# Minibinder mutations against a Pseudoalteromonas flagellar biogenesis protein

Target: MDNKTELCIQQLNSQISSLEALTQLLDEELTALSSRNGDGLKDIARQKITFLNTIQKTDKDLSTFPADIFKDPDVVPLTKKVNTLLHKCKNQNEVNAKAAHLANMTVRELKEILIGTPTSTTYTEEGSVVENVGELVKNLKA

Starting binder: DDDEDILLEKYNIFLDEFNEIVKRIDDGDGDGDDDDDIFLVIILSFVALEFLLEYPSIRLKKKIKK

Structure prediction before any mutation:
Amino acid sequence: MDNKTELCIQQLNSQISSLEALTQLLDEELTALSSRNGDGLKDIARQKITFLNTIQKTDKDLSTFPADIFKDPDVVPLTKKVNTLLHKCKNQNEVNAKAAHLANMTVRELKEILIGTPTSTTYTEEGSVVENVGELVKNLKA
Amino acid sequence: DDDEDILLEKYNIFLDEFNEIVKRIDDGDGDGDDDDDIFLVIILSFVALEFLLEYPSIRLKKKIKK
Repeated sequence: MDNKTELCIQQLNSQISSLEALTQLLDEELTALSSRNGDGLKDIARQKITFLNTIQKTDKDLSTFPADIFKDPDVVPLTKKVNTLLHKCKNQNEVNAKAAHLANMTVRELKEILIGTPTSTTYTEEGSVVENVGELVKNLKA
Repeated sequence: DDDEDILLEKYNIFLDEFNEIVKRIDDGDGDGDDDDDIFLVIILSFVALEFLLEYPSIRLKKKIKK
């Protein structure tokens, strides 16, 4: 058995577990939004970012494996499951964002401020996204 | 791919800023200022999920197609 293939399978199973937990957390978030549980929403938001950090780290690790491993018949179903769960989480996040939309600022407006349209056009500083987040926070508190 | 590395770096910077904001909220008194910060954290988490979950989906599709 190829050690790299076994490590890839372990990383994909870890990603599946993280995405399943995130899906469950997003269901809890919709309930908290409906019941206006503000303390619950704070805890859920922290947990969402913790899962996102884990998911991104695992995605980066997966990106280092050779492409041939992803053609292995034992690996293919796991990558399909990861993609299915990613779409499921993305769809649930959109539902939850719409449920929260009436509170204040829309997710779309903030995304445009934070990430921008990075780029088809001359933009000069990659670090300016980070700076804009810090200034946006100050503006919202004022 | 250089484009993927740039996006990952921007994402990591965004997450570091988000974690710093959450830490500032935890260090506060949990009073009126916290309501605006709590809402910001919630909204930023929606943005983070939308951005993050798109990126891994694209990367895995590239690996499978090759």

All structures and binding effects here are computed rather than measured.

## Around the middle of helix 2

Problem 1. Should binder mutations L52→Q + E54→I go into affinity maturation?

Solution. No; predicted binding falls below the baseline, the best design so far, which stays unchanged. Binder L52 packs against target L52 and Q56, and E54 pairs with target K90. The variant cannot be placed confidently, so lost hydrophobic packing, lost charge or both could be responsible.

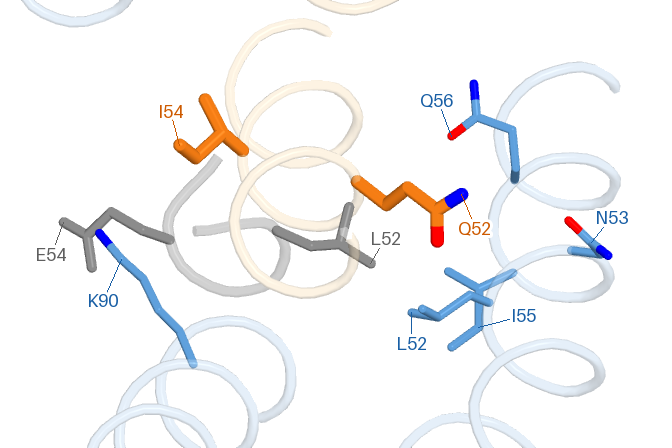
L52→Q + E54→I near target L52, Q56 and K90, with old side chains gray, new ones orange and target residues blue. In every panel, a dashed line is a polar contact in that particular model; only those that persist from model to model count as bonds in the text.

Problem 2. Does E17→S + V41→A tighten or loosen binding?

Solution. Neither, the prediction suggests. On helix 1, position 17 has no lasting target contact either way. On helix 2, valine and alanine both just graze target A45, so little seems at stake.

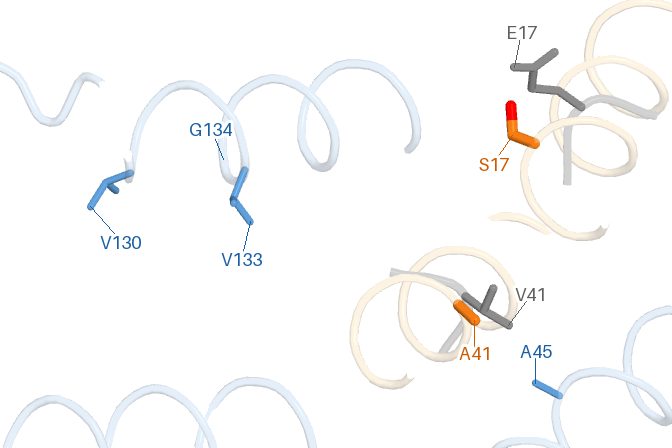
E17→S + V41→A, with target A45 and V133.

Problem 3. Comment on whether E54→D favours binding.

Solution. It favours predicted binding and joins the baseline. The shorter acid keeps the salt bridge to target K90 and also packs against it, perhaps outweighing lost contacts with target N53 and N104.

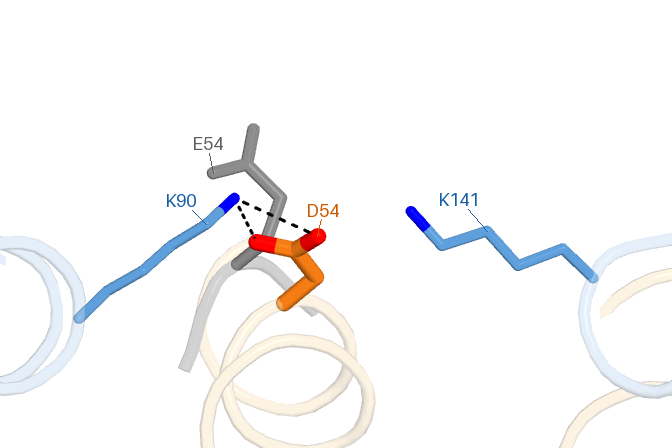
E54→D, with target K90 and K141.

## The second half of helix 2

Problem 4. A colleague thinks K63→I weakens binding. Is that so?

Solution. Yes, according to the model. Lysine hydrogen-bonds to the backbone of target S63 and F65 and lies against S63 and F70. Isoleucine retains only F70, and the binder shifts, so the cost may not be purely local.

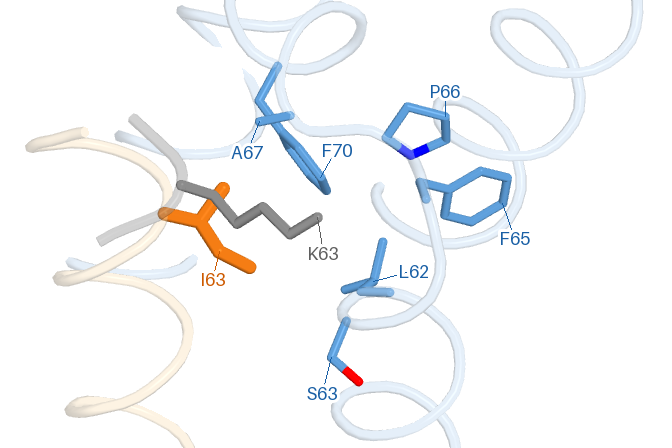
K63→I, with target S63, F65 and F70.

Problem 5. Should L60→Q be carried forward?

Solution. No; predicted binding suffers greatly. Leucine sits against target F70, T79, V82 and N83, while glutamine yields no reliable placement. A polar amide probably suits this largely hydrophobic patch poorly.

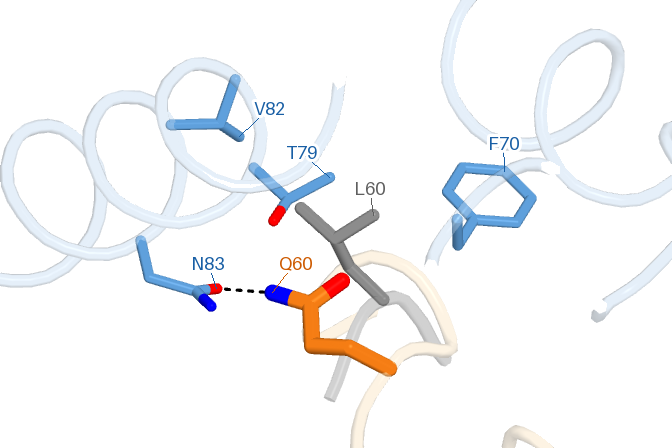
L60→Q, with target F70, T79, V82 and N83.

Problem 6. With D3→K + P56→V, is binding tightened or loosened?

Solution. Greatly tightened in the prediction, and both join the baseline. Position 3 holds no steady target contact, and valine, like proline, touches target D59 and L86. Removing proline may regularize helix 2, and lysine may ease repulsion in the binder's acidic N-terminus, but neither mutation is tested alone.

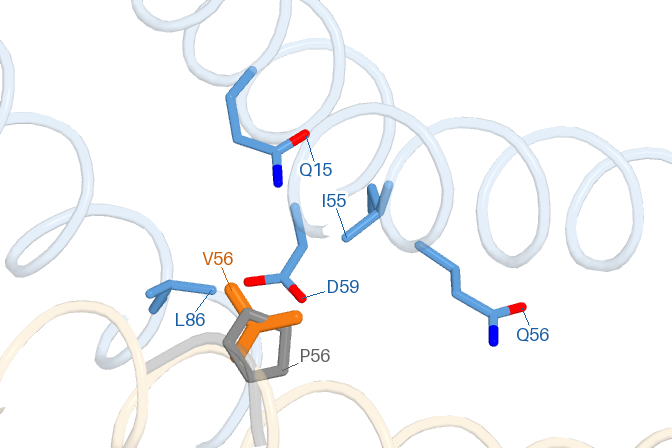
P56→V, with target D59 and L86.

Problem 7. On this baseline, does K63→I favour or disfavour binding?

Solution. Neither, as modelled. Isoleucine again gives up the backbone hydrogen bonds and keeps target F70. The importance of those bonds apparently depends on the rest of the binder.

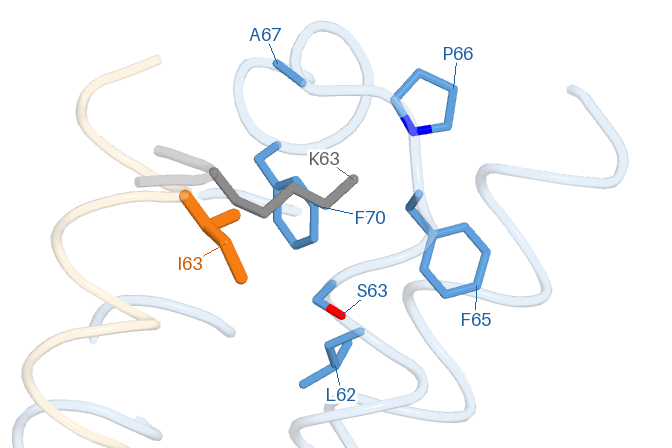
K63→I, with target S63, F65 and F70.

Problem 8. Is my colleague right that E50→T + F51→M binds more poorly than the baseline?

Solution. Yes, predicted binding is far poorer. Threonine exchanges a salt bridge with target K90 for a hydrogen bond to N93, though it also removes a negative charge near target E94. Methionine loses phenylalanine's contact with target K141. This trial cannot divide the blame.

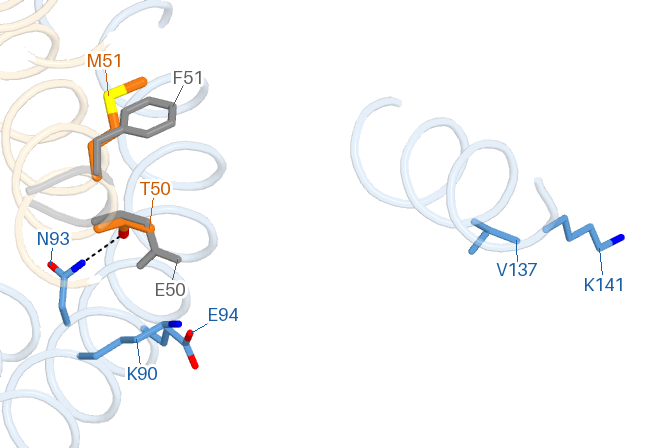
E50→T + F51→M, with target K90, N93, E94 and K141.

Problem 9. Does K63→L belong in affinity maturation?

Solution. It is optional; computed binding is comparable, so lysine stays. Leucine packs against target L62, S63 and F70, perhaps compensating for the lost hydrogen bonds.

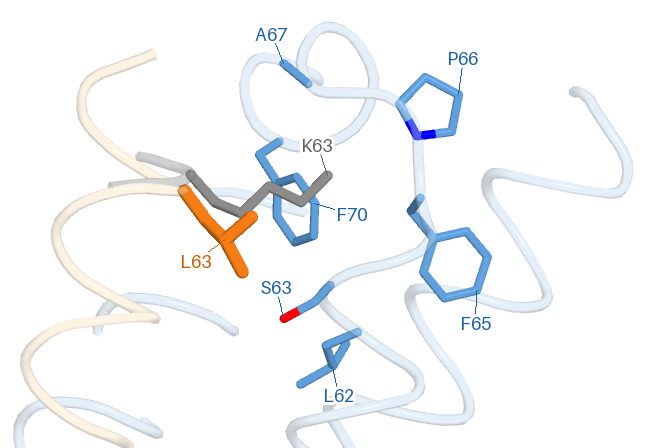
K63→L, with target L62, S63 and F70.

## Helix 1 and the centre of helix 2

Problem 10. Does F18→H + L49→A tighten or loosen binding?

Solution. Seemingly neither, in the model. Position 18 goes from touching target A45, K48, I49 and L52 to I49 alone. Position 49 loses target L22, L26 and N93, keeping L52. Despite small gains elsewhere, the contacts do not explain this tolerance.

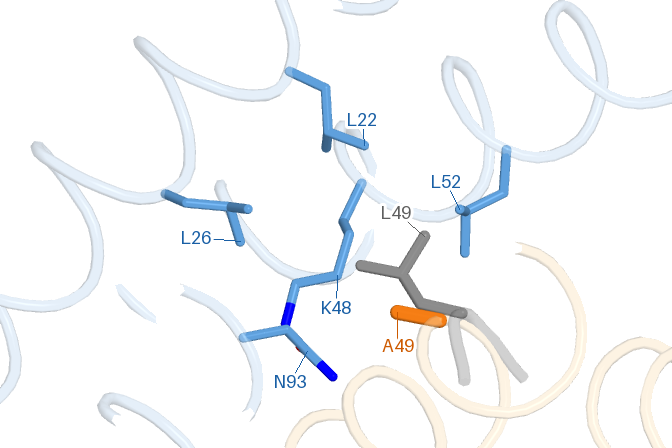
L49→A, with target L22, L26, L52 and N93.

Problem 11. Comment on the effect of F51→L on binding.

Solution. Predicted binding holds about level. The contact with target K141 disappears, as does binder E50's bridge to target K90. Neither looks essential, so their loss alone is unlikely to explain trial 8.

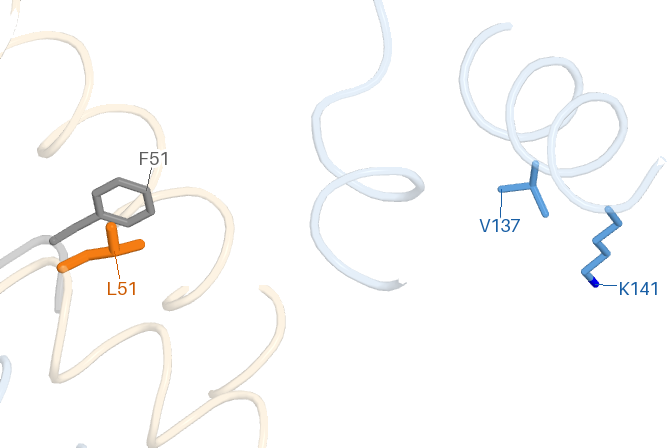
F51→L, with target V137 and K141.

Problem 12. My colleague expects Y11→L to weaken binding. Do you agree?

Solution. Yes, as does the prediction. Both side chains pack against target L52, so tyrosine's broad ring or hydroxyl may matter. The contacts lost elsewhere also vanish in trial 11 and leave this result unexplained.

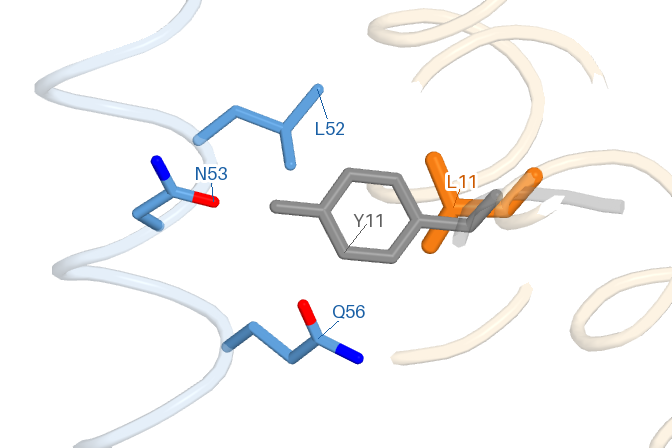
Y11→L, with target L52, N53 and Q56.

Problem 13. Should F46→Y be carried forward?

Solution. There is no need; modelled binding barely changes. The ring still meets target E29, N93, N96, A97 and A100, and tyrosine adds hydrogen bonds to E29 and the N96 backbone. These may only repay the cost of taking a hydroxyl out of water.

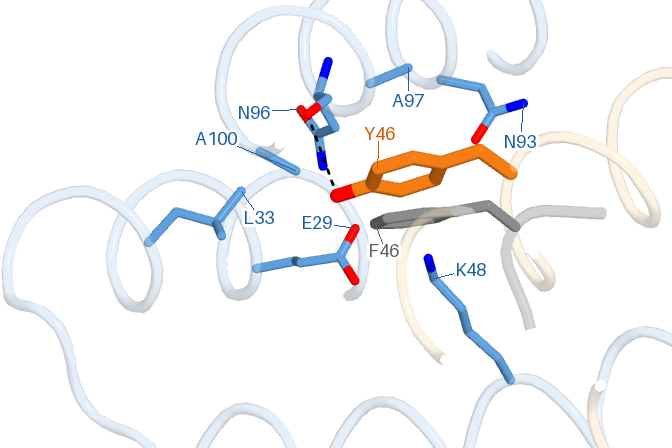
F46→Y, with target E29, N93, N96, A97 and A100.

Problem 14. With F14→W, is binding tightened or loosened?

Solution. Sharply loosened, by the look of the prediction. Phenylalanine rests on target L140, whereas tryptophan meets V133 instead. The larger ring may not fit the same space.

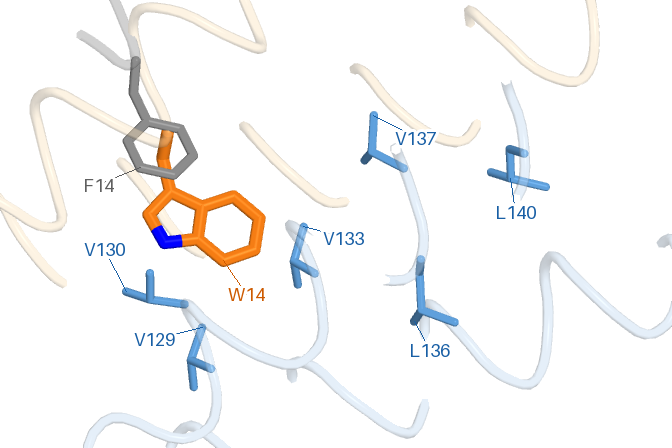
F14→W, with target V133 and L140.

Problem 15. Does F18→Y + I25→V favour or disfavour binding?

Solution. It is predicted to do neither. Tyrosine keeps target A45 and I49, trading K48 and L52 for packing on R46 and a hydrogen bond to its backbone, plausibly an even exchange. Valine, like isoleucine, touches target K42.

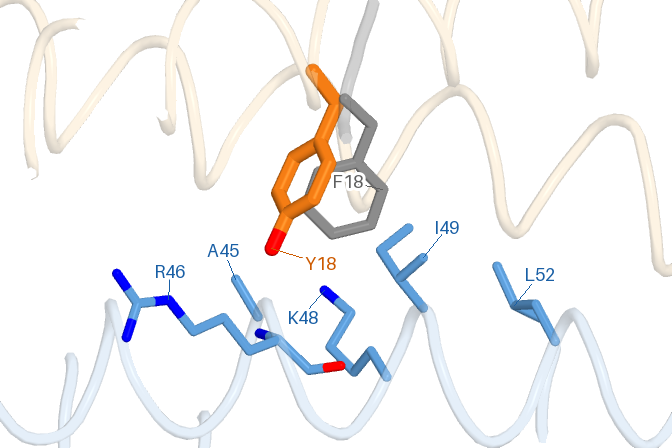
F18→Y, with target A45, R46 and I49.

## Target R46, K90 and the surface around N96

Problem 16. Does D26→E bind more poorly than the baseline, as my colleague believes?

Solution. No, predicted binding is comparable. Either acid, from helix 1, forms a salt bridge with target R46, whose flexible side chain probably accommodates both lengths.

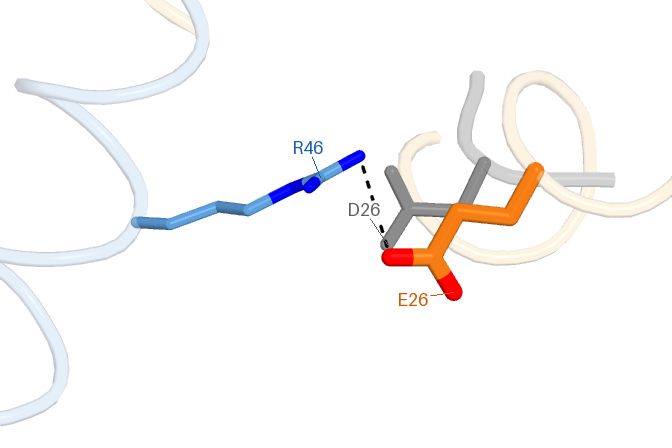
D26→E, with target R46.

Problem 17. Should D54→Y go into affinity maturation?

Solution. No; it severely undermines computed binding. Aspartate pairs with target K90, while the bulky, uncharged tyrosine finds no steady partner. Packing by binder Y11, F18 and L49 also thins, suggesting disruption beyond the lost charge pair.

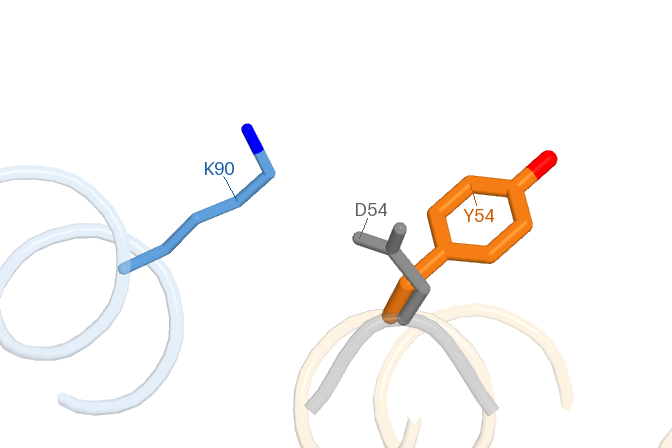
D54→Y, with target K90.

Problem 18. Does D54→E tighten or loosen binding?

Solution. Neither, it appears from the model, so aspartate stays. Glutamate preserves the bridge to target K90. Aspartate's advantage in trial 3 does not recur on this baseline, suggesting that charge matters more consistently than length.

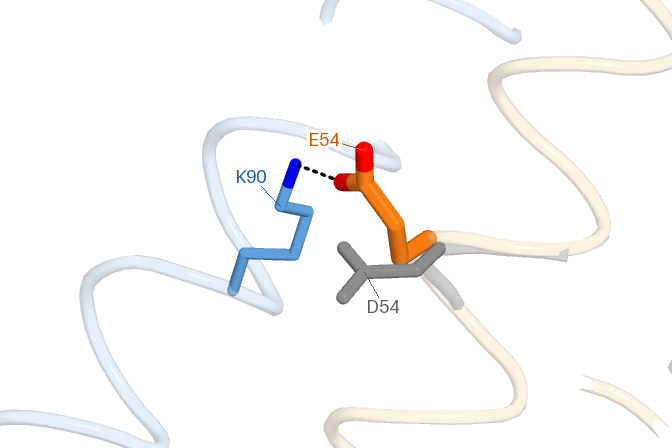
D54→E, with target K90.

Problem 19. Comment on whether F46→M favours binding.

Solution. It favours predicted binding and joins the baseline. Methionine keeps packing against target N96, A97 and A100, and the backbone hydrogen bond to N93 survives, but packing on E29 and N93 goes. Binder L49 gains target K48. A flexible chain may fit here more comfortably than either ring.

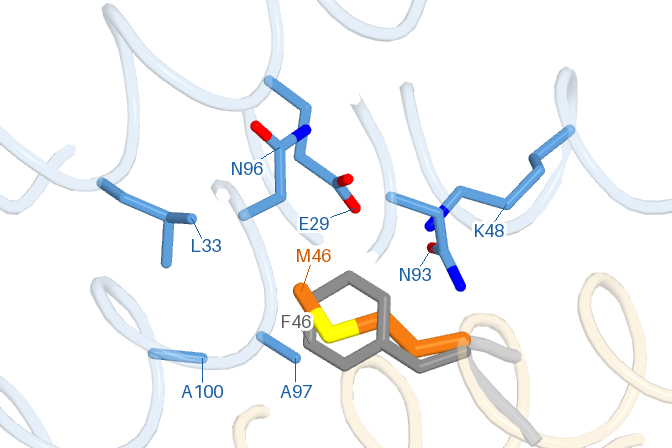
F46→M, with target E29, N93, N96, A97 and A100.

## What this target wants

The best design carries D3→K + F46→M + E54→D + P56→V. It has a confidently modelled interface and is predicted to bind far better than the starting binder.

Final binder: DDKEDILLEKYNIFLDEFNEIVKRIDDGDGDGDDDDDIFLVIILSMVALEFLLDYVSIRLKKKIKK

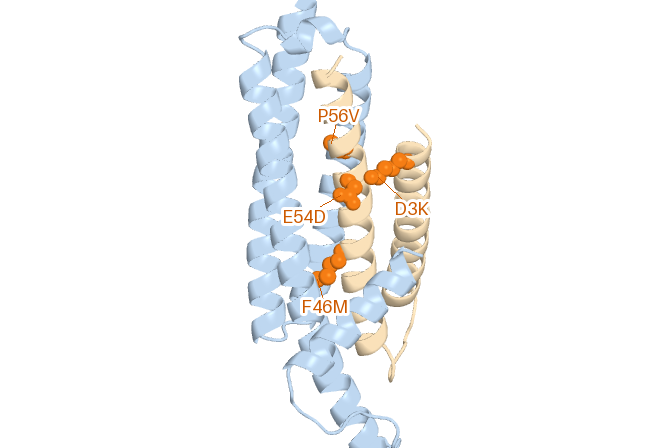
The final complex, with the target pale blue, the binder pale orange and the mutated side chains as orange spheres.

The predictions favour a hydrophobic face along binder helix 2: methionine at 46 against target A97 and A100, and leucine at 60 against T79 and V82. Valine at 56, against target L86, is favoured together with lysine at 3. On helix 1, they favour tyrosine at 11 and phenylalanine at 14.

Acids at binder 54 and 26 pair with target K90 and R46, and either length serves in the later trials. Binder R59 bridges to target D59, though it is never varied. Positions 18, 49 and 51 tolerate the substitutions tried, as does 63 once K3 and V56 are present.

The predictions argue most strongly against glutamine at 60, tryptophan at 14, tyrosine at 54 and the pair E50→T + F51→M. They also disfavour leucine at 11 and the pair L52→Q + E54→I.